Side-chain replacements in an antibody Fv modelled against MhqR

An arginine stands at the start of a helix in MhqR, an HTH-type transcriptional regulator from Eubacteriales, just where the chain emerges from a long loop. It offers a partner a charged tip, a long stem to lie against and a backbone available for hydrogen bonding. This residue and its surroundings form the target site for the antibody Fv examined here. All structures and binding outcomes below come from computation, and none has been measured.

The target sequence is: MSRRLLIENYITLLPMLYRTFFRDFPNCGVTRLQMKLLYYLKVEGGKPMNYYAKKIMVSKPNMSVLAEKMINEGFVKKESLERDRRVSTLKLTEKGEDFLSEEMNKFTNHLLDKLSIFTDEEVERLNEMIEEIKGMFSRVVDNN

The starting Fv, with its heavy and light variable domains, is: VH: QITLKESGPTLVKPTQTLTLTCTVSGFSLTSYDVHWIRQPPGKALEWLGVIFVIAFTYYNAAFMSRLTITKDNSKNQVVLTMNNMDPVDTATYYCARLRDSSDDSAYWGQGTLVTVSS VL: DIQMTQSPSSLSASVGDRVTITCKASQDFMASYAWYQQKPGKAPKLLIYDAIFRATGVPDRFSGSGYGTDFTFTISSLQPEDIATYFCQQQFMFEVTFGQGTKLEIK

Modelled complex:
């Protein structure tokens, strides 16, 4: 009985969160795949092109096409690896860094606007509940 | 040889419920999502909804009040149920495995024309 | 609701012409984009995915590009077998949205 109720709550919660917080999000100007590459370059910049191809799960030829497009758009640059100059690495440009900073601000402001219907006390309660859920689900990740 | 095939009635009266079955082959419903899309004659494609691997569903808001998608992984079947049919619902109905990161192709059924008339 | 506005609605061109079709997305946050070809009486066939990649077996004359909310599909040299209706598609999170379609005819 309680386990079925948990499943029902899970199934109904995800669409509600999507419709509430993400469906009307402001335009970002790049595709999902482009954003994934920019994210990994921000977090783990300076790696070989094949590294990012694996991270974003595209073929090696398609990675070259994507990288060329983003270099031409000014978000990404190629550099030679210092220890082995035969290896090309990818990094964000200043434009790429600025773009990600601006998009993070837009994302944060959109969510803050959506959350403005809650009081500070309600936000604190939501934080506590989410931290408890994360704690419980970390056991699932560790065991499997 | 990935295939999807729609089956069910081709004629439905107004107010009746439509049930269509998509039978899949060459892949597992435990590994891939399946979508339902329709196309009224001479008109654009309309996305109806999706059933995910974990049986989570999401519907186009325009249809969600009368649409249900279910599946049976062991029978390789995805079922579309659409209540209260109207003549404007006359369309070719497709099931499809749309492209995801595991493939660079999409797979569509041949479609089945459903006519709604009195 | 998410809208994909496709233009033109119809297009007539000669064999060998360069053909361009555009789509504009009303919502674009980490979305994926595709282009489909549909011939009369047949299911749609995927041509372009992730805005810029050709699907398996798709000829080099077909290409996609786009930035922001504006996406372009191009046939570099129109062939007689390219008579079809072309659709753009967006996938944003759980939702899929198709453009209205562009009917392409040969003069």
């Amino acid at each position: 009985m309680s386990r079925r109720l948990l499943i029902e709550n899970y199934i109904t919660l995800l669409p509600m969160l999507y419709r509430t917080f993400f469906r009307d999000f402001p335009n970002c100007g790049v595709t999902r795949l482009q954003m994934k590459l920019l994210y990994y370059l921000k977090v783990e910049g300076g790696k070989p092109m094949n590294y990012y191809a694996k991270k974003i799960m595209v073929s090696k030829p398609n990675m070259s096409v994507l990288a060329e497009k983003m270099i031409n758009e000014g978000f990404v640059k190629k550099e030679s690896l210092e220890r082995d100059r035969r290896v090309s690495t990818l990094k964000l440009t200043e434009k790429g860094e600025d773009f990600l900073s601006e998009e993070m601000n837009k994302f944060t402001n959109h969510l803050l606007d959506k959350l403005s219907i809650f009081t500070d006390e309600e936000v604190e309660r939501l934080n506590e509940m989410i931290e408890e859920i994360k704690g419980m689900f970390s056991r699932v990740v560790d065991n499997n | 040889q990935i295939t999807l095939k729609e089956s069910g009635p081709t004629l439905v009266k107004p107010t009746q419920t439509l049930t269509l079955t998509c039978t899949v082959s060459g892949f597992s419903l435990t590994s891939y999502d399946v979508h339902w899309i329709r196309q009224p004659p001479g008109k654009a494609l309309e996305w109806l909804g999706v059933i995910f691997v974990i049986a989570f569903t999401y519907y186009n808001a325009a249809f969600m009040s009368r649409l249900t998608i279910t599946k049976d992984n062991s029978k390789n079947q995805v079922v579309l149920t659409m209540n209260n049919m109207d003549p404007v619902d006359t369309a070719t109905y497709y099931c499809a495995r749309l492209r995801d990161s595991s493939d660079d192709s999409a797979y569509w059924g041949q479609g089945t024309l459903v006519t709604v008339s009195s | 609701d998410i809208q994909m506005t496709q233009s033109p609605s119809s297009l007539s061109a000669s064999v060998g012409d360069r053909v361009t079709i555009t789509c504009k997305a009303s919502q674009d946050f980490m979305a994926s984009y595709a282009w489909y070809q549909q011939k009369p009486g047949k299911a749609p066939k995927l041509l372009i995915y992730d805005a810029i990649f050709r699907a398996t077996g798709v000829p080099d004359r077909f290409s996609g590009s786009g930035y922001g909310t504006d996406f372009t599909f191009t046939i570099s040299s129109l062939q007689p077998e390219d008579i079809a209706t072309y659709f753009c598609q967006q996938q944003f999170m759980f939702e899929v949205t198709f453009g209205q379609g562009t009917k392409l005819e040969i003069k």

Numbering runs sequentially along each chain and follows no antibody convention. The arginine is target R32, and in the starting design it meets light M30, A31 and S32 of CDR-L1. Light CDR-L2 lies against target L33 and the helix bearing N62, V65, L66 and K69. Light CDR-L3 and heavy CDR-H2 share the target helix bearing P15 and Y18. Each variant is made from the running best, which at first is this starting design.

The first replacement is light E95M, in CDR-L3. The glutamate forms a hydrogen bond with target Y18 and a salt bridge with target R23, and rests against both. The binder bearing E95M is predicted to underperform the running best by a wide margin. It cannot be placed reliably on the target, so its contacts are unknown. Methionine has a similar reach but no carboxylate, which suggests that the polar interactions are what matter here. The glutamate stays.

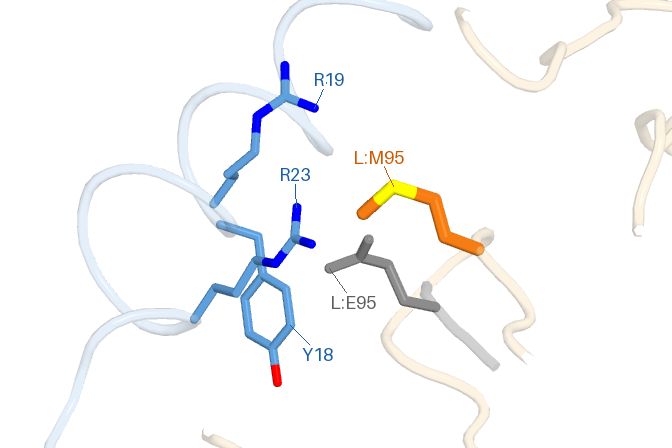
Light E95M is shown with target Y18, R19 and R23, with the old side chain in gray, the new one in orange and target residues in blue. Throughout, dashed lines are the polar contacts of just the one model drawn; some don't hold up in repeat predictions, and the text doesn't count them.

Light A51L enlarges a CDR-L2 alanine that only grazes target T31. Grafting it onto the running best greatly improves the modelled grip on the target. The leucine settles against T31, while light F29 gains contact with target F22, light I52 with target V65 and light F53 with target L66. Heavy Y58 no longer lies against target R19, nor light F71 against T31. A medium-sized nonpolar side chain probably fills space that alanine leaves open, helping its neighbors to seat. This variant becomes the running best.

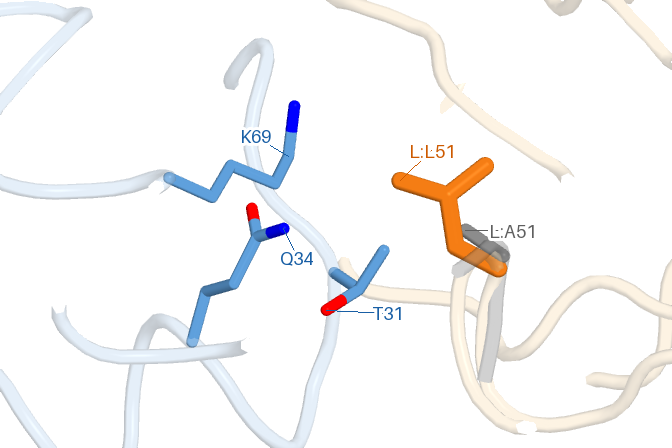
Light A51L is shown with target T31, Q34 and K69.

Heavy R99P puts proline in place of a CDR-H3 arginine that has no lasting contact with the target. Computationally, the binder carrying it binds comparably to the running best. The proline also stays out of the interface. Heavy Y58 regains target R19 and heavy S101 reaches target L33, while light F29 loses target F22. These small shifts may offset one another, and the replacement is not carried forward.

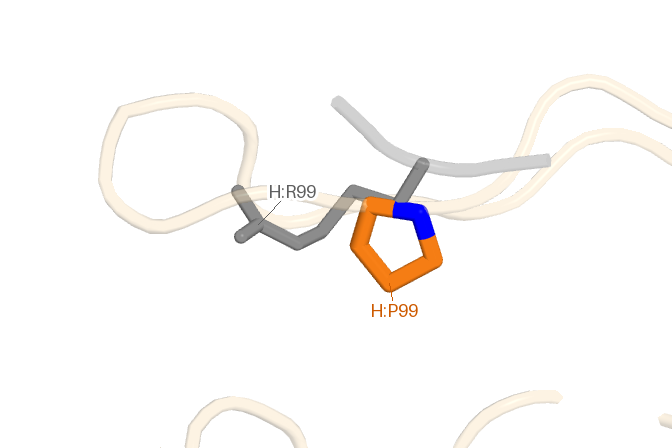
Heavy R99P is shown, with no target residue near enough to be drawn.

The binder is next changed by light M30E, at a CDR-L1 methionine that lies against target R32 and M35. What follows for predicted binding is severe impairment, and no dependable bound arrangement emerges. A glutamate beside an arginine might seem attractive, but the methionine offers a nonpolar surface. A carboxylate there would probably have to shed water without finding a well-placed partner. The methionine is retained.

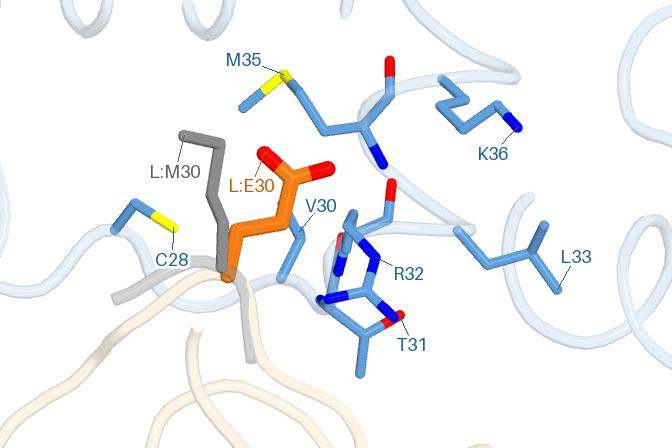
Light M30E, laid onto the earlier design's pose, is shown with target C28, V30, T31, R32, L33, M35 and K36.

Light S32M + L51Q alters both a CDR-L1 serine, which now only brushes target R32, and the leucine resting on target T31. Computed binding after these replacements is far worse than that of the running best, and the complex is too uncertain to assign contacts. Methionine may crowd the arginine, or glutamine may be too polar for the space that leucine fills. The two effects cannot be separated, and neither replacement is kept.

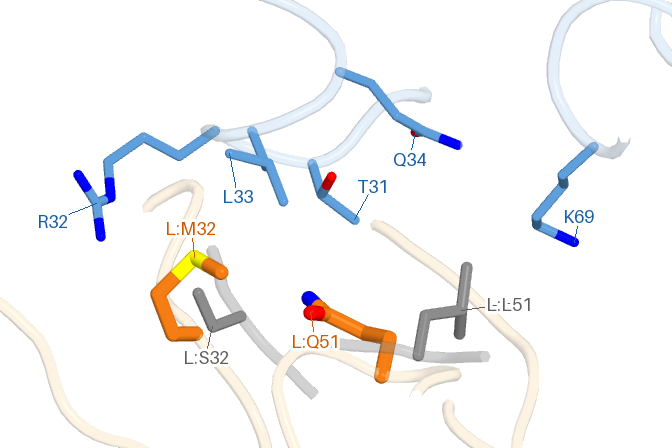
Light S32M + L51Q is shown with target T31, R32, L33, Q34 and K69.

Light S32T + Y33F adds a methyl group to the serine at the edge of target R32 and removes the hydroxyl from a CDR-L1 tyrosine that leans on target T31. The binder bearing this pair is predicted to fall far short of the running best. No trustworthy placement on the target is found. Both changes are chemically conservative, so this stretch of the loop appears to have exacting requirements, although the pair alone does not reveal which position is sensitive. Both are set aside.

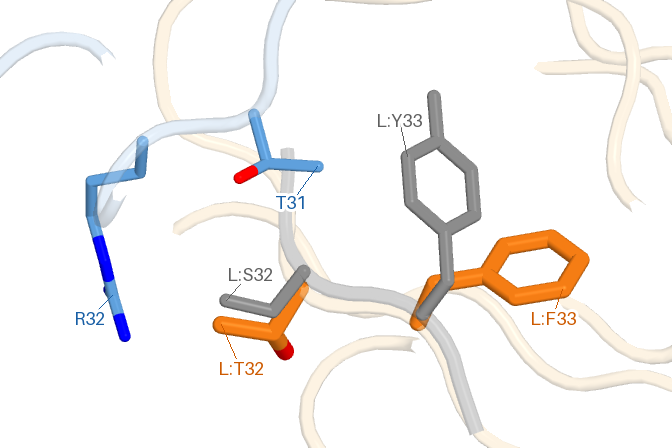
Light S32T + Y33F is shown with target T31 and R32.

Heavy T57K + light F92L spans both chains. The CDR-H2 threonine makes no persistent target contact, whereas the CDR-L3 phenylalanine sits against target Y18 and F22. Grafting the pair onto the running best improves its predicted grip. The lysine likewise finds no steady partner, and light L92 gives up the aromatic contacts while its backbone forms a hydrogen bond with target R32. The backbone of light M30 also bonds to R32, heavy Y58 returns to target R19 and light I2 meets target R23, though the main-chain bond between light D28 and target C28 is lost. The smaller leucine may let the loops close around the arginine, but neither replacement is tested alone, so neither can take the credit. Both enter the running best.

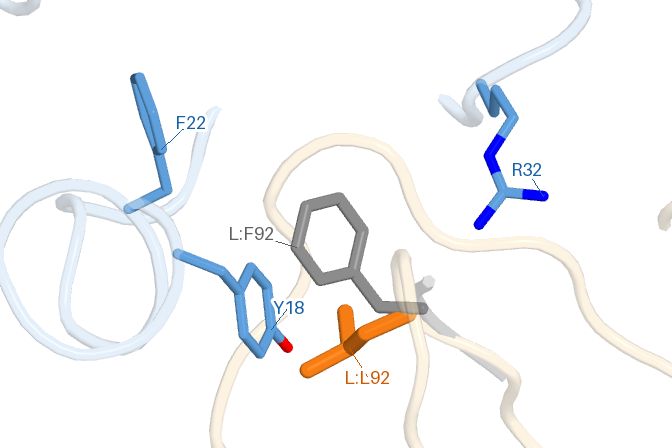
Light F92L is shown with target Y18, F22 and R32.

Light A31L enlarges the CDR-L1 alanine whose backbone is hydrogen-bonded to that of target R32. Computationally, this variant binds very unfavorably compared with the running best, and its position on the target is unresolved. A bond between backbones requires close approach, which probably leaves no room for a leucine side chain here. The alanine stays.

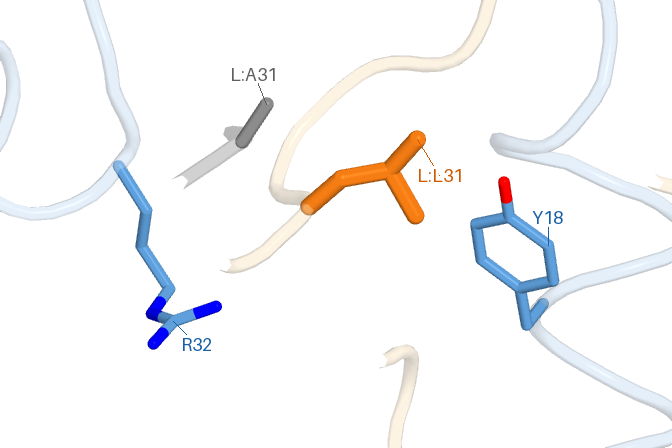
Light A31L is shown with target Y18 and R32.

The binder is then changed by light M30A. In the running best, this methionine touches target R32 and M35 and bonds to R32 through its backbone. The expected consequence for binding is impairment. Alanine preserves the hydrogen bond and the contact with R32 but does not reach M35, and light Y67 parts from target E73. Taken with the glutamate variant, this suggests that the position benefits from both length and nonpolar character. The running best is unchanged.

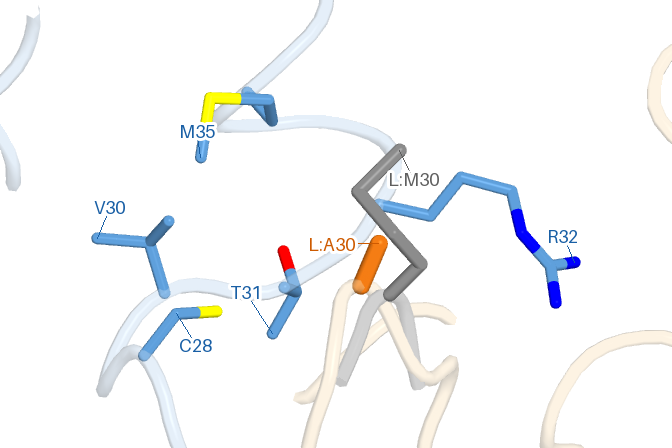
Light M30A is shown with target C28, V30, T31, R32 and M35.

Light Y33F, now made alone, takes the hydroxyl from the ring lying against target T31. Modelled binding after this replacement is far worse than that of the running best. The phenylalanine holds no steady contact with the target, and light T69 loses target N27, although light F94 gains target P15. The hydroxyl may position the ring or support the loop, since no hydrogen bond from it to the target is seen. Its loss could be enough to explain the earlier result for light S32T + Y33F, leaving the effect of S32T unknown. The tyrosine is kept.

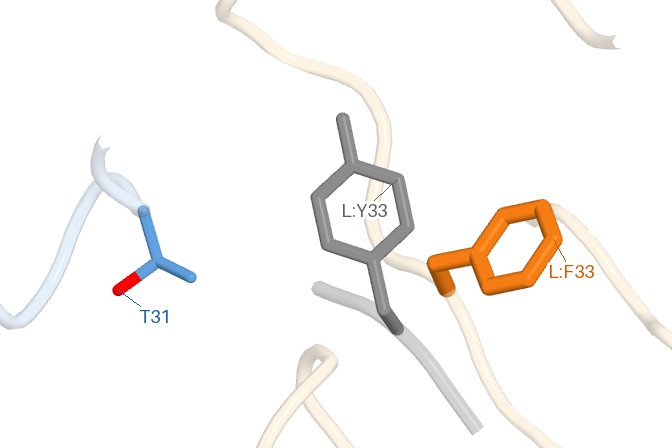
Light Y33F is shown with target T31.

Heavy I54F places an aromatic ring in CDR-H2, where isoleucine makes only glancing contact with target I11. The binder bearing it is predicted to outperform the running best. The phenylalanine touches I11 just as lightly and nothing shifts elsewhere, so the contacts do not explain the gain. The variant becomes the running best.

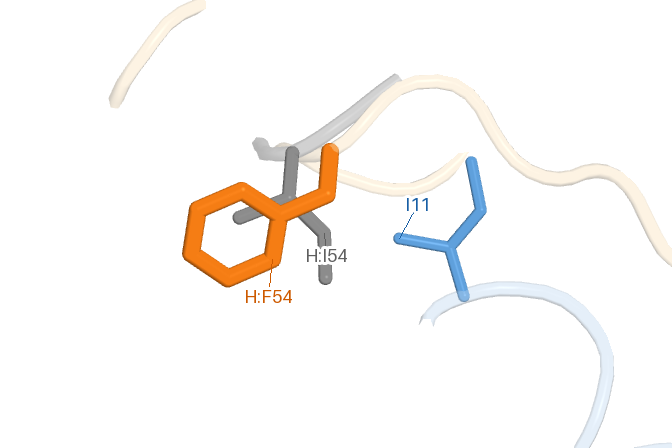
Heavy I54F is shown with target I11.

Light L51Y exchanges the leucine against target T31 for tyrosine. Grafting it onto the running best sharply loosens the computed grip, leaving no well-defined complex. Since leucine is favored over both alanine and tyrosine, the likely explanation is a space of limited size, which a methyl group underfills and a rigid phenol ring overfills. The leucine remains.

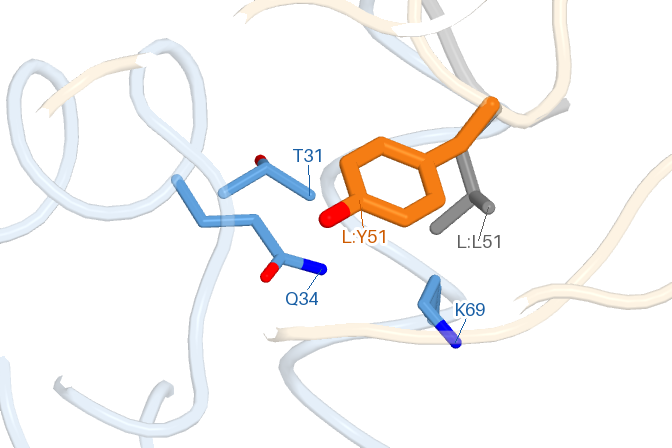
Light L51Y is shown with target T31, Q34 and K69.

Light Q27S shortens a CDR-L1 glutamine that skims target R23, D24, F25 and N27. Computationally, the variant binds about as well as the running best. Serine keeps faint contact with R23 and N27 only, which suggests that the longer side chain contributes little. The replacement is not adopted.

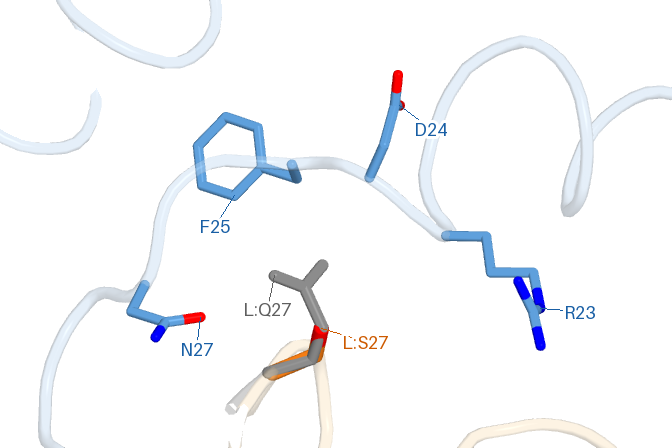
Light Q27S is shown with target R23, D24, F25 and N27.

The binder is changed by light F29L + M93K. The CDR-L1 phenylalanine nestles against target F22 and F25, and the CDR-L3 methionine rests on target Y18. What follows is a large predicted impairment, with no reliable binding geometry. Leucine may fit the aromatic cluster poorly, and lysine may bring charge into a largely nonpolar contact. Either or both could be responsible, and neither is carried forward.

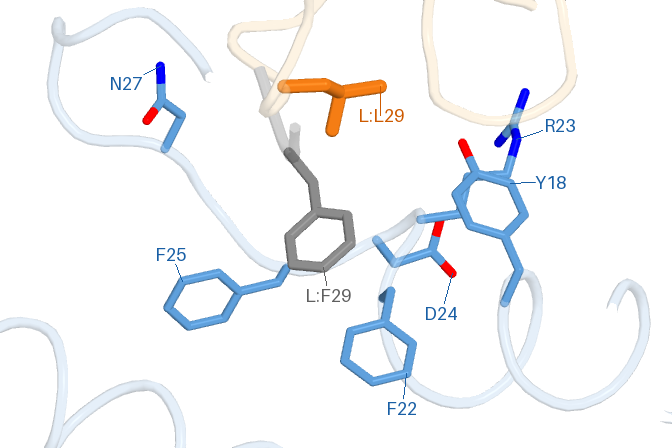
Light F29L is shown with target Y18, F22, R23, D24, F25 and N27.

The best design overall carries heavy I54F + T57K and light A51L + F92L, and it is predicted to bind far better than the start. Its sequence is: VH: QITLKESGPTLVKPTQTLTLTCTVSGFSLTSYDVHWIRQPPGKALEWLGVIFVFAFKYYNAAFMSRLTITKDNSKNQVVLTMNNMDPVDTATYYCARLRDSSDDSAYWGQGTLVTVSS VL: DIQMTQSPSSLSASVGDRVTITCKASQDFMASYAWYQQKPGKAPKLLIYDLIFRATGVPDRFSGSGYGTDFTFTISSLQPEDIATYFCQQQLMFEVTFGQGTKLEIK

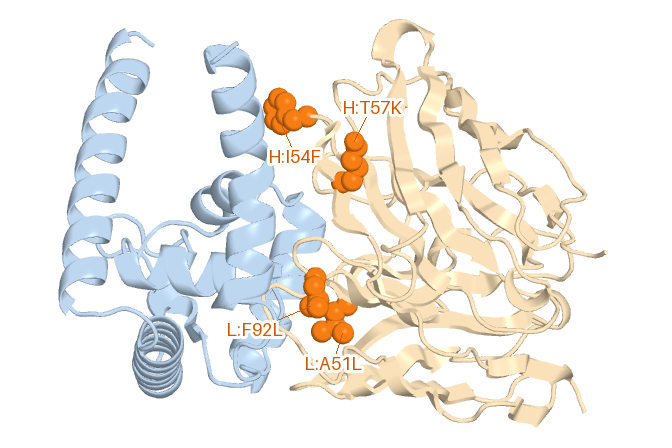
The whole final complex is shown with the target in pale blue, the binder in pale orange and the side chains that differ from the start as orange spheres.

The predictions favor a binder that surrounds target R32 with backbone hydrogen bonds, supplied in the confidently modelled final complex by light M30, A31, Q91 and L92. Nearby, they favor a long nonpolar side chain at light 30, a very small one at light 31, and tyrosine at light 33 together with a medium aliphatic residue at light 51 against target T31. Light 95 is best left as a carboxylate facing target Y18 and R23. Light I52 and F53 cover the target helix around V65 and L66, and heavy F56 and Y58 with light F94 cover the region of target P15, although none of these is varied.

Phenylalanine is preferred at heavy 54 for no evident structural reason. Paired replacements give less direct support to leucine at light 92 with lysine at heavy 57, and to keeping light F29, S32 and M93. Heavy 99 and light 27 tolerate the replacements tried. The changes to avoid, on these predictions, are charge or truncation at light 30, bulk at light 31, loss of the hydroxyl at light 33, too small or too large a side chain at light 51, and removal of the charge at light 95.